A binder for this site on a LexA family protein from Pseudomonadota has to cover a surface of mixed chemistry. Acidic, basic and small hydrophobic side chains lie close together on helices and an adjoining loop, and any polar group that loses its water on binding needs a new partner. The binder here is an antibody Fv, altered by one or two mutations at a time, with each candidate compared against the best design so far, the parent. All structures and binding outcomes are computer predictions, not measurements.

Target sequence: MTYGLTARQHHCLSSIRDHVERTGVPPSYDELCVALDVASKATVHRLIKALEERGHITRLVHHARSIALVDQAASSVNERVVA

Starting Fv: VH: QVQLQESGPGLVKPSETLSLTCTVSGGSISDSLVKWGWIRQPPGKGLEWIGSINPGGRTFYNPSLKSRVTISVDTSKNQFSLKMNSMTAADTAVYYCAREESTYSTSSGNYIIKYFGYWGQGTLVTVSS VL: QSALTQPPSVSGAPGQRVAISCTGSSANIGDGDYVHWYQQLPRTAPKLLIYGNSNRASGVPDRFSGSQSGTSASLVITGLQPEDEADYFCQSYDDELGERVFGTGTKVTVL

Predicted complex (target, then binder):
Amino acid sequence: MTYGLTARQHHCLSSIRDHVERTGVPPSYDELCVALDVASKATVHRLIKALEERGHITRLVHHARSIALVDQAASSVNERVVA
Amino acid sequence: QVQLQESGPGLVKPSETLSLTCTVSGGSISDSLVKWGWIRQPPGKGLEWIGSINPGGRTFYNPSLKSRVTISVDTSKNQFSLKMNSMTAADTAVYYCAREESTYSTSSGNYIIKYFGYWGQGTLVTVSS
Amino acid sequence: QSALTQPPSVSGAPGQRVAISCTGSSANIGDGDYVHWYQQLPRTAPKLLIYGNSNRASGVPDRFSGSQSGTSASLVITGLQPEDEADYFCQSYDDELGERVFGTGTKVTVL
């Protein structure tokens, strides 16, 4: 599971979590390029695919911000939990 | 227009910790498409990148300085800060804060990153007993 | 020590062309990392001139141009003006050092 993630994959996952915690929404691929210090969206796509295959995220069809953390009930409840 | 301004002491004693703050105006420090960096220049010499931070608090450090540098953000004040431990005379320099840019290149299909589009005016820090 | 080497100085008369080289290695410019250029007028902060090898920053005159080939880059100033007298730094990323690296700097003198 998480034990099997590379250092780069761990960095990507934590960047997604940090962005959601800070803003309430997942990062765009452009924002992930900045967060991961990489120039290529292709690198981000490979990392996202690896995280999806390992069950850490899913992708929302037809969303501009398509990444979703697997604990989607907790993510979608964030506003209620804050209250 | 984004503007950056450094603040902090101009004089630090050897072995002590430097603490500098950069105040950002005309833009948000929480912009997820940029990073915020510190760069220094010894008098009459070249430029050295110290480190950068994104709005989420993840840091990227010059490996030669990493052991004694901490960069942090304070979103409530629209500021980011530098702490550098164990200062020596070799650390005497003008310290600049800067915004680190990311620009999409249609010709390459990649982002042009790791460059600095906006700079503060700089603050001289002298390490002297 | 800098991974990017520049000549210490270049000079030219007003209206002339000067070129500043930035020599790197396979670990930075030669690995496809972009080169950026900064102008530093006396007693001021650096200002971005060129980013991504050849793109002029906003407000930079078209007499400034950049190029990259192999492990090196070049900044060319045509129609040299007195106000171009400044220090010029190239900058890239070095994959072996793991850092944003600046060139050694070149002082341009207008005769």

Numbering runs sequentially along each chain, without a standard antibody scheme. Binder residues are marked VH or VL, and unmarked residues belong to the target.

We begin with VL R100Q, in CDR-L3, where the arginine forms a salt bridge with Asp37 in the target's loop. The mutant shows diminished predicted binding, and the model cannot place it with confidence. Glutamine can donate hydrogen bonds but has no charge, so the lost ion pair is the likely cost.

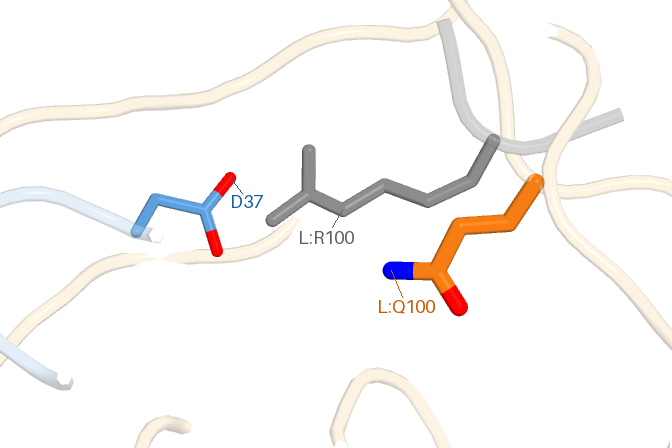
VL R100Q beside Asp37, with the old side chain in gray, the new one in orange and the target in blue. Only one of the repeated predictions is pictured each time, with dashes for its possible hydrogen bonds; the text counts only contacts that most of the models share.

VL R100K offers Asp37 a different cation in place of the same arginine. This variant is expected to lose affinity, and it too lacks a reliable pose. Charge alone appears insufficient: arginine reaches farther than lysine, and its flat guanidinium group can engage both oxygens of a carboxylate.

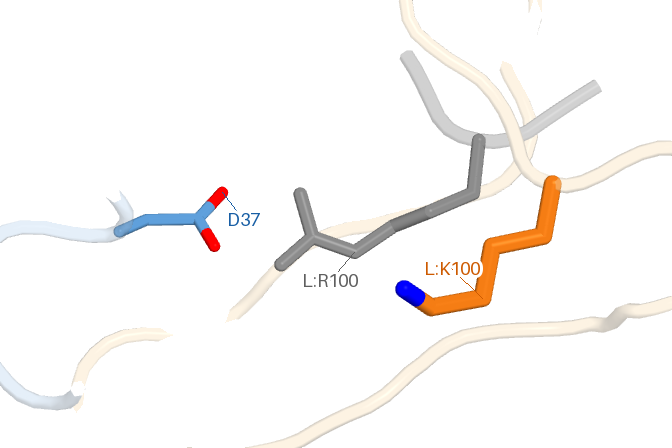
VL R100K with the target's Asp37.

The next candidate combines VH K35N in CDR-H1 with VH K114Y in CDR-H3. Both lysines form salt bridges with Asp37. VH Lys35 also rests against Val34 and hydrogen-bonds to its backbone, while VH Lys114 bonds to the backbone of Asp37. Once the pair is introduced, the predicted interaction weakens and the pose becomes uncertain. Removing two charges around Asp37 is a plausible cause, though the loss cannot be apportioned between them.

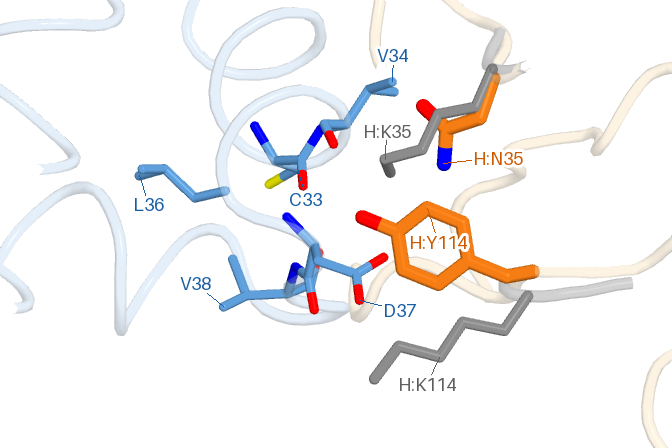
VH K35N and K114Y, laid onto the parent's pose, with Cys33, Val34, Leu36, Asp37 and Val38.

VH L33S shortens a CDR-H1 leucine that lies against Asp30 and Glu31 on a target helix. Were the binder to take on this mutation, the predicted result would be a loss of binding. No dependable structure emerges. Even acidic residues have nonpolar methylene groups, and leucine probably covers these in a way that serine cannot.

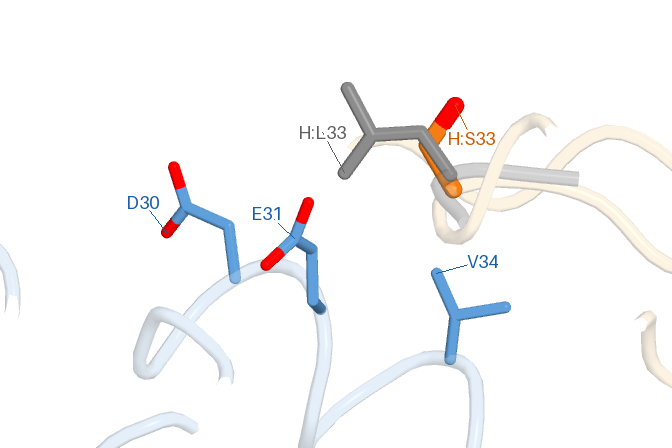
VH L33S, laid onto the parent's pose, near Asp30, Glu31 and Val34.

VH K35Y changes, on its own, the lysine that links the backbone of Val34 to the charge of Asp37. Relative to the parent, it is predicted to bind worse, with no clear pose. A rigid, neutral ring presumably cannot do both jobs of a flexible, charged amine.

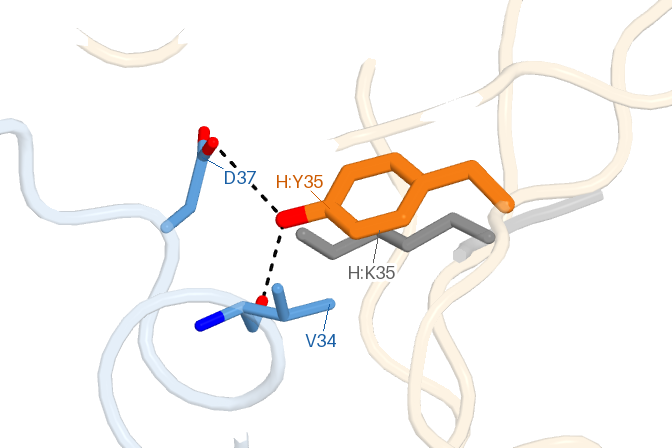
VH K35Y with Val34 and Asp37.

VH N110Y enlarges a CDR-H3 asparagine that sits against Ala39 and Ser40. Modelled binding is diminished in this mutant. Its position on the target is unresolved, but an aromatic ring may be too bulky for this close approach to the loop.

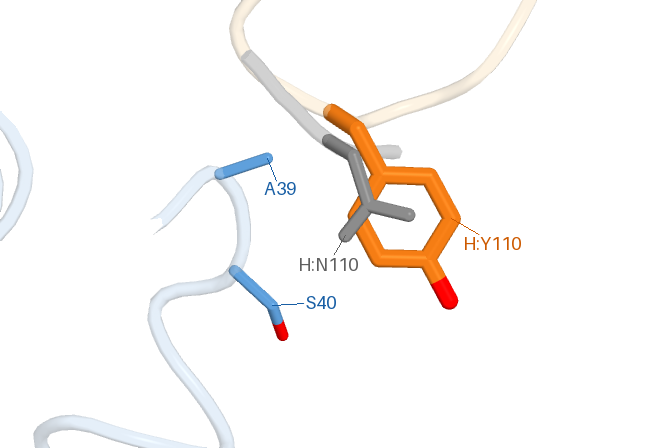
VH N110Y with Ala39 and Ser40.

VH I113V removes one methylene group from a CDR-H3 isoleucine touching Val38 and Ala39. The variant is predicted to lose affinity, and no trustworthy pose is found. Valine keeps the branching and the hydrophobic character, which suggests that isoleucine's extra length matters, either for contact or for supporting CDR-H3.

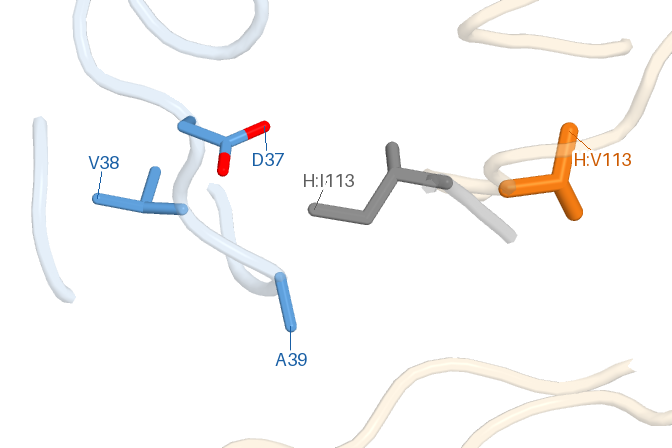
VH I113V near Asp37, Val38 and Ala39.

VH N110D returns to the asparagine beside Ala39 and Ser40, keeping its shape and adding a negative charge. Once it is introduced, the computed interaction strengthens, and this candidate becomes the parent. VH Asp110 makes a backbone hydrogen bond with Ser40 in place of the earlier packing. A short carboxylate may favor a loop conformation that permits this bond, and nearby Lys41 could welcome the charge, although no salt bridge appears.

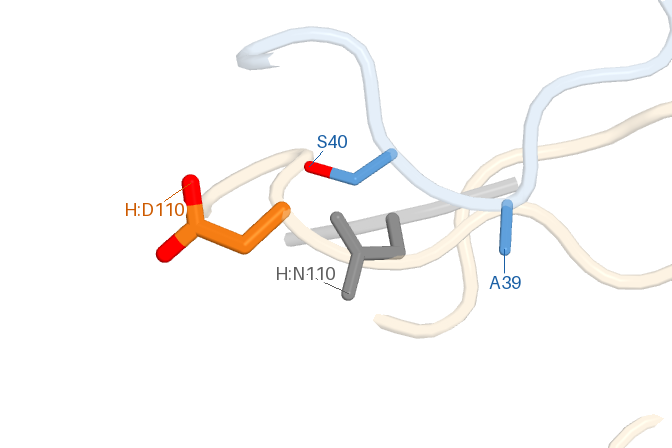
VH N110D with Ala39 and Ser40.

On this new parent, VL R100Y puts an aromatic ring in place of the arginine paired with Asp37. Were the binder to adopt it, the expected result would be a large loss of binding. The model finds no convincing placement. Taken with glutamine and lysine, tyrosine suggests that the position needs both the charge and the geometry of arginine.

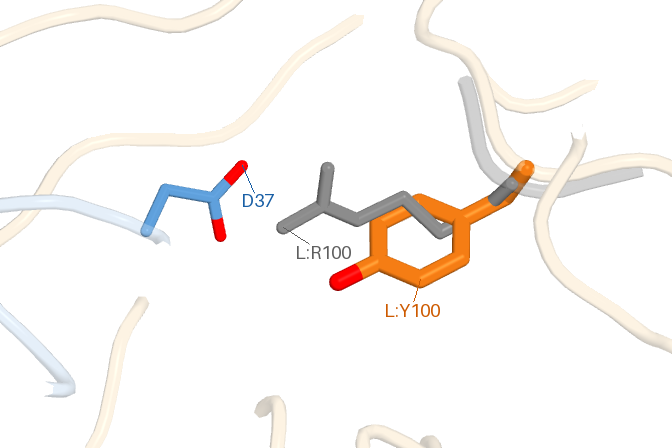
VL R100Y, laid onto the parent's pose, with Asp37.

VH Y111T concerns a CDR-H3 tyrosine that hydrogen-bonded to Asp30 and contacted Cys33, Ala39 and Lys41 in the starting design, but only grazes Ala39 in the present parent. Relative to that parent, the candidate is predicted to bind about the same, and it is not carried forward. Threonine also just brushes Ala39, while VH Asp110 gains a main-chain hydrogen bond with Lys41. The ring evidently contributes little in this arrangement of the loop.

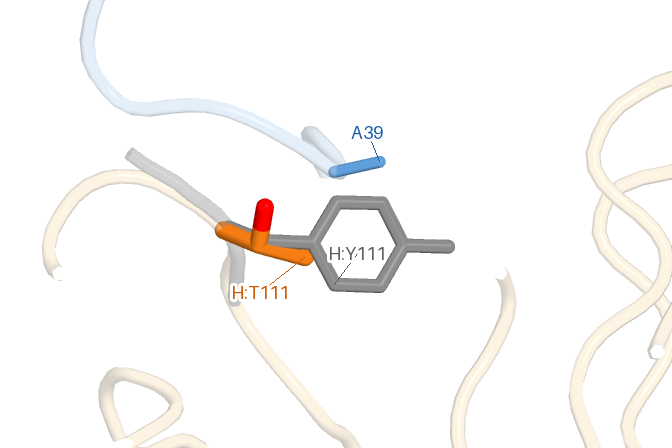
VH Y111T with Ala39.

Two mutations come together in VH P55V and VH Y104N. The CDR-H2 proline makes only marginal contact with Arg22, whereas the CDR-H3 tyrosine hydrogen-bonds to Asp30 and lies against both Asp30 and Lys41. Predicted binding is enhanced in the double mutant, which becomes the parent. VH Val55 now packs against Arg22, and VH Asn104 retains only a faint contact with Lys41. The new packing may outweigh the lost bond, or either change may relax its loop; neither can be credited alone.

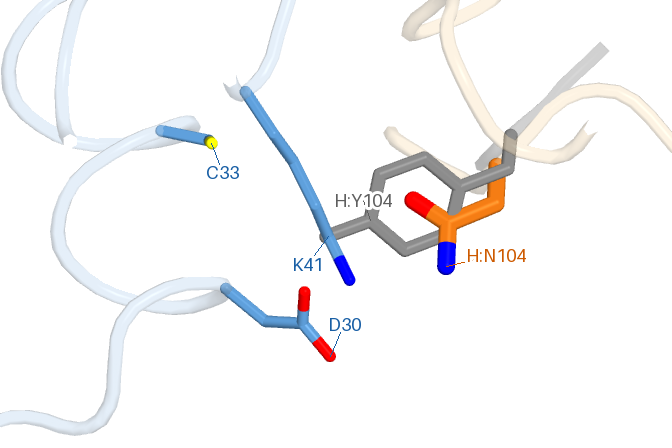
VH Y104N with Asp30, Cys33 and Lys41.

VH F60M replaces a CDR-H2 phenylalanine resting on Leu36 and Asp37. This variant is expected to lose affinity. Methionine keeps the contact with Asp37 but not with Leu36. Elsewhere VH Tyr111 comes to touch Ser40, but VH Asp110 and VH Ile112 lose their contacts with that residue, and VH Lys114 no longer packs against Asp37. The rigid ring may help seat the target loop against CDR-H3.

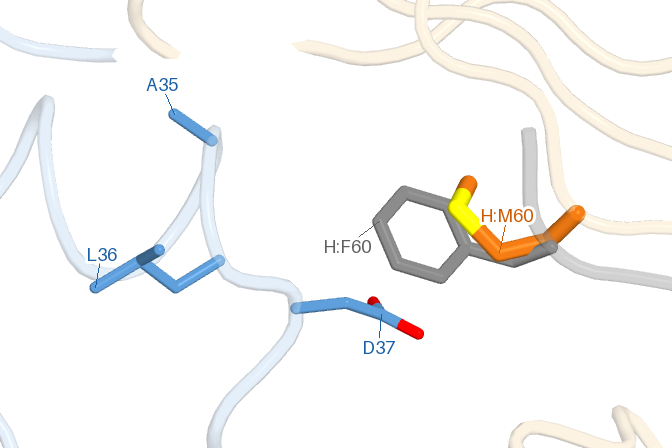
VH F60M with Ala35, Leu36 and Asp37.

VH L33D substitutes a carboxylate for the leucine over Asp30 and Glu31. Once it is introduced, the predicted interaction weakens sharply, leaving no well-defined pose. Like serine, aspartate gives up nonpolar surface, and it probably adds repulsion from the two acidic residues.

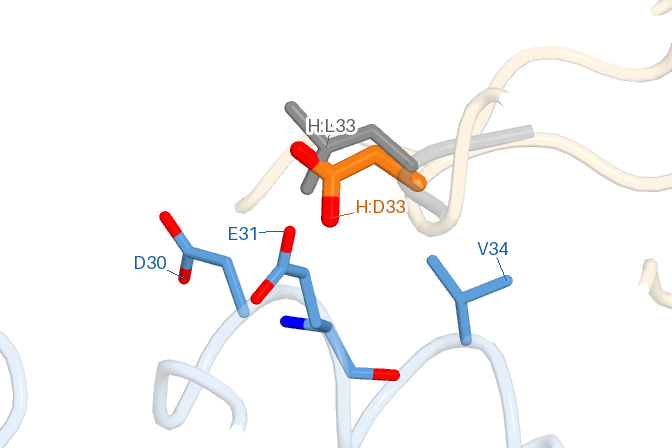
VH L33D, laid onto the parent's pose, near Asp30, Glu31 and Val34.

VH D110L exchanges the aspartate that has a backbone bond with Ser40 for a hydrophobic residue of similar shape. Were the binder to carry it, the modelled result would be a severe loss of binding. The complex cannot be placed reliably. Leucine is much smaller than the tyrosine tried earlier, so polarity seems to matter here as well as size.

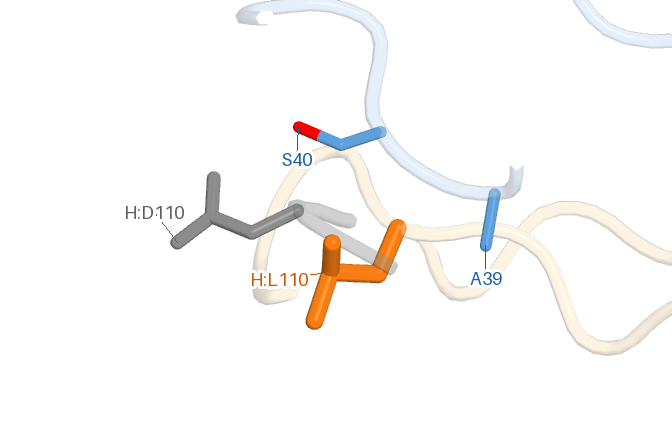
VH D110L with Ala39 and Ser40.

VH K114I alters a lysine that now hydrogen-bonds to the backbone of both Asp37 and Val38, besides forming its salt bridge with Asp37. Relative to the parent, it is predicted to bind far worse, and its pose is in doubt. Isoleucine's side chain can supply none of these polar interactions, and would likely leave the lysine's partners unsatisfied.

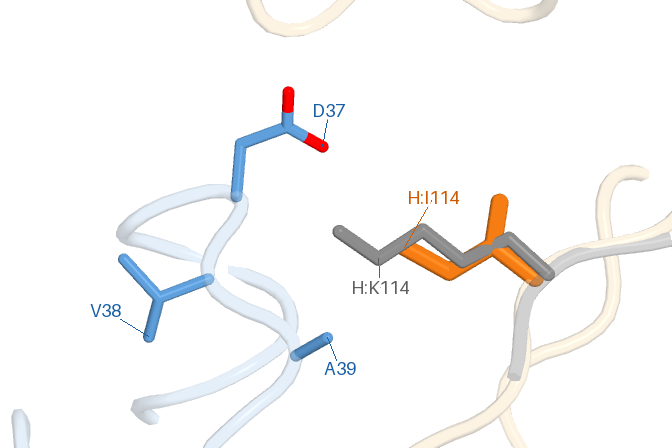
VH K114I with Asp37, Val38 and Ala39.

VH D110E keeps the charge of the aspartate bonded to Ser40 and lengthens it by one methylene group. The mutant's computed binding is diminished. Glutamate only skims Ala39 and Ser40. VH Tyr111 regains Asp30 and Cys33, but VH Ile112 loses its packing on Cys33 and Ala39 and its main-chain bond with Ala39. The longer side chain seems to shift how CDR-H3 meets the target, so negative charge alone does not explain the preference for aspartate.

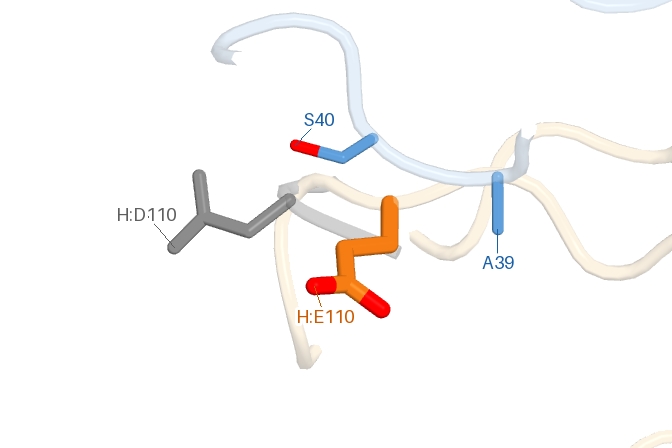
VH D110E with Ala39 and Ser40.

VH R58N shortens a CDR-H2 arginine that lies against His11 and hydrogen-bonds to it. The variant is predicted to gain affinity and becomes the parent. Asparagine preserves the bond to His11 and adds packing against Ala35. A compact amide may provide the same bond with less flexibility to lose, and without a charge that had no salt-bridge partner on the target.

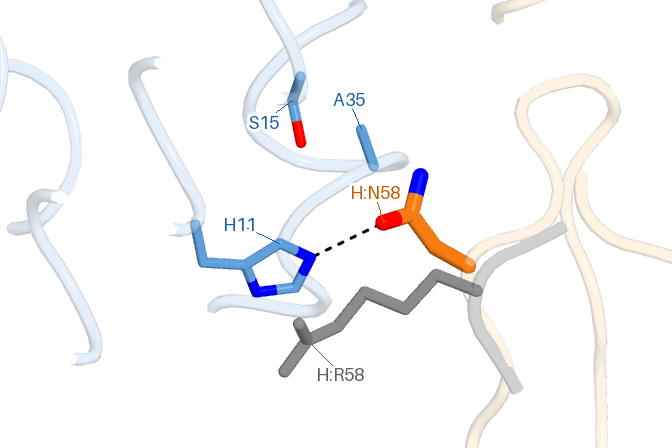
VH R58N with His11, Ser15 and Ala35.

VH N54H changes a CDR-H2 asparagine that scarcely reaches Val34 and Ala35. Once it is introduced, the predicted interaction strengthens, and the mutation is kept. Histidine packs against both residues, and VH Asn58 gains hydrogen bonds to Ser15 and the backbone of Ala35. The ring probably fills unused space and settles CDR-H2 against the helices.

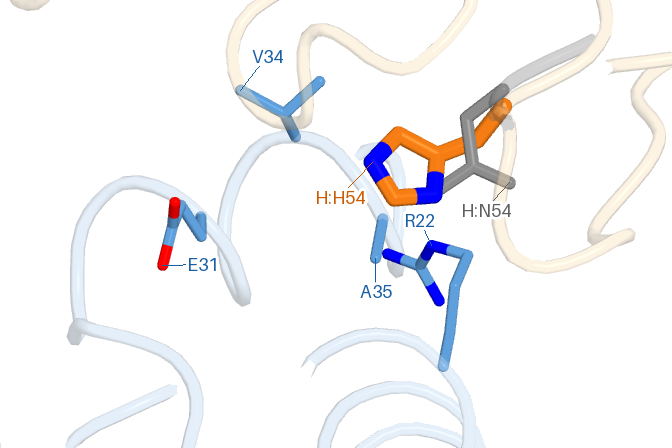
VH N54H with Arg22, Glu31, Val34 and Ala35.

This candidate is the best overall. It carries VH N54H, P55V, R58N, Y104N and N110D, has a confidently modelled interface, and is predicted to bind far better than the starting Fv.

Final Fv: VH: QVQLQESGPGLVKPSETLSLTCTVSGGSISDSLVKWGWIRQPPGKGLEWIGSIHVGGNTFYNPSLKSRVTISVDTSKNQFSLKMNSMTAADTAVYYCAREESTNSTSSGDYIIKYFGYWGQGTLVTVSS VL: QSALTQPPSVSGAPGQRVAISCTGSSANIGDGDYVHWYQQLPRTAPKLLIYGNSNRASGVPDRFSGSQSGTSASLVITGLQPEDEADYFCQSYDDELGERVFGTGTKVTVL

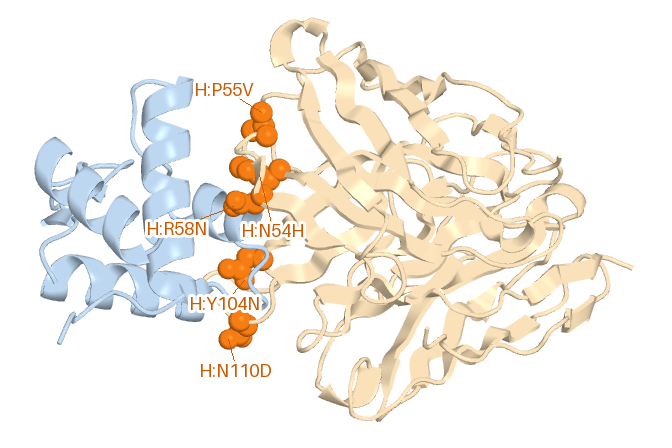
The whole final complex, with the target in pale blue, the binder in pale orange and the side chains that differ from the start as orange spheres.

The predictions favor, above all, a binder that surrounds Asp37 with positive charge: arginine at VL 100 and lysines at VH 35 and VH 114, which also bond to the target's backbone. Neutral replacements at these positions are disfavored, as is lysine at VL 100. Around this polar center they favor well-fitted nonpolar side chains, with leucine at VH 33 over Asp30 and Glu31, phenylalanine at VH 60 on Leu36, and isoleucine at VH 113. Smaller or more flexible substitutes are best avoided, especially an acid at VH 33.

In CDR-H3, the models prefer aspartate at VH 110 to longer or hydrophobic residues. It is not among the final design's direct contacts, so it may act by shaping the loop, in which VH Ile112 holds Val38 and Ala39. In CDR-H2, they favor histidine at VH 54 against Val34 and Ala35, and a short amide at VH 58 bonding to His11 and Ser15. Valine at VH 55, against Arg22, is supported only in combination with asparagine at VH 104.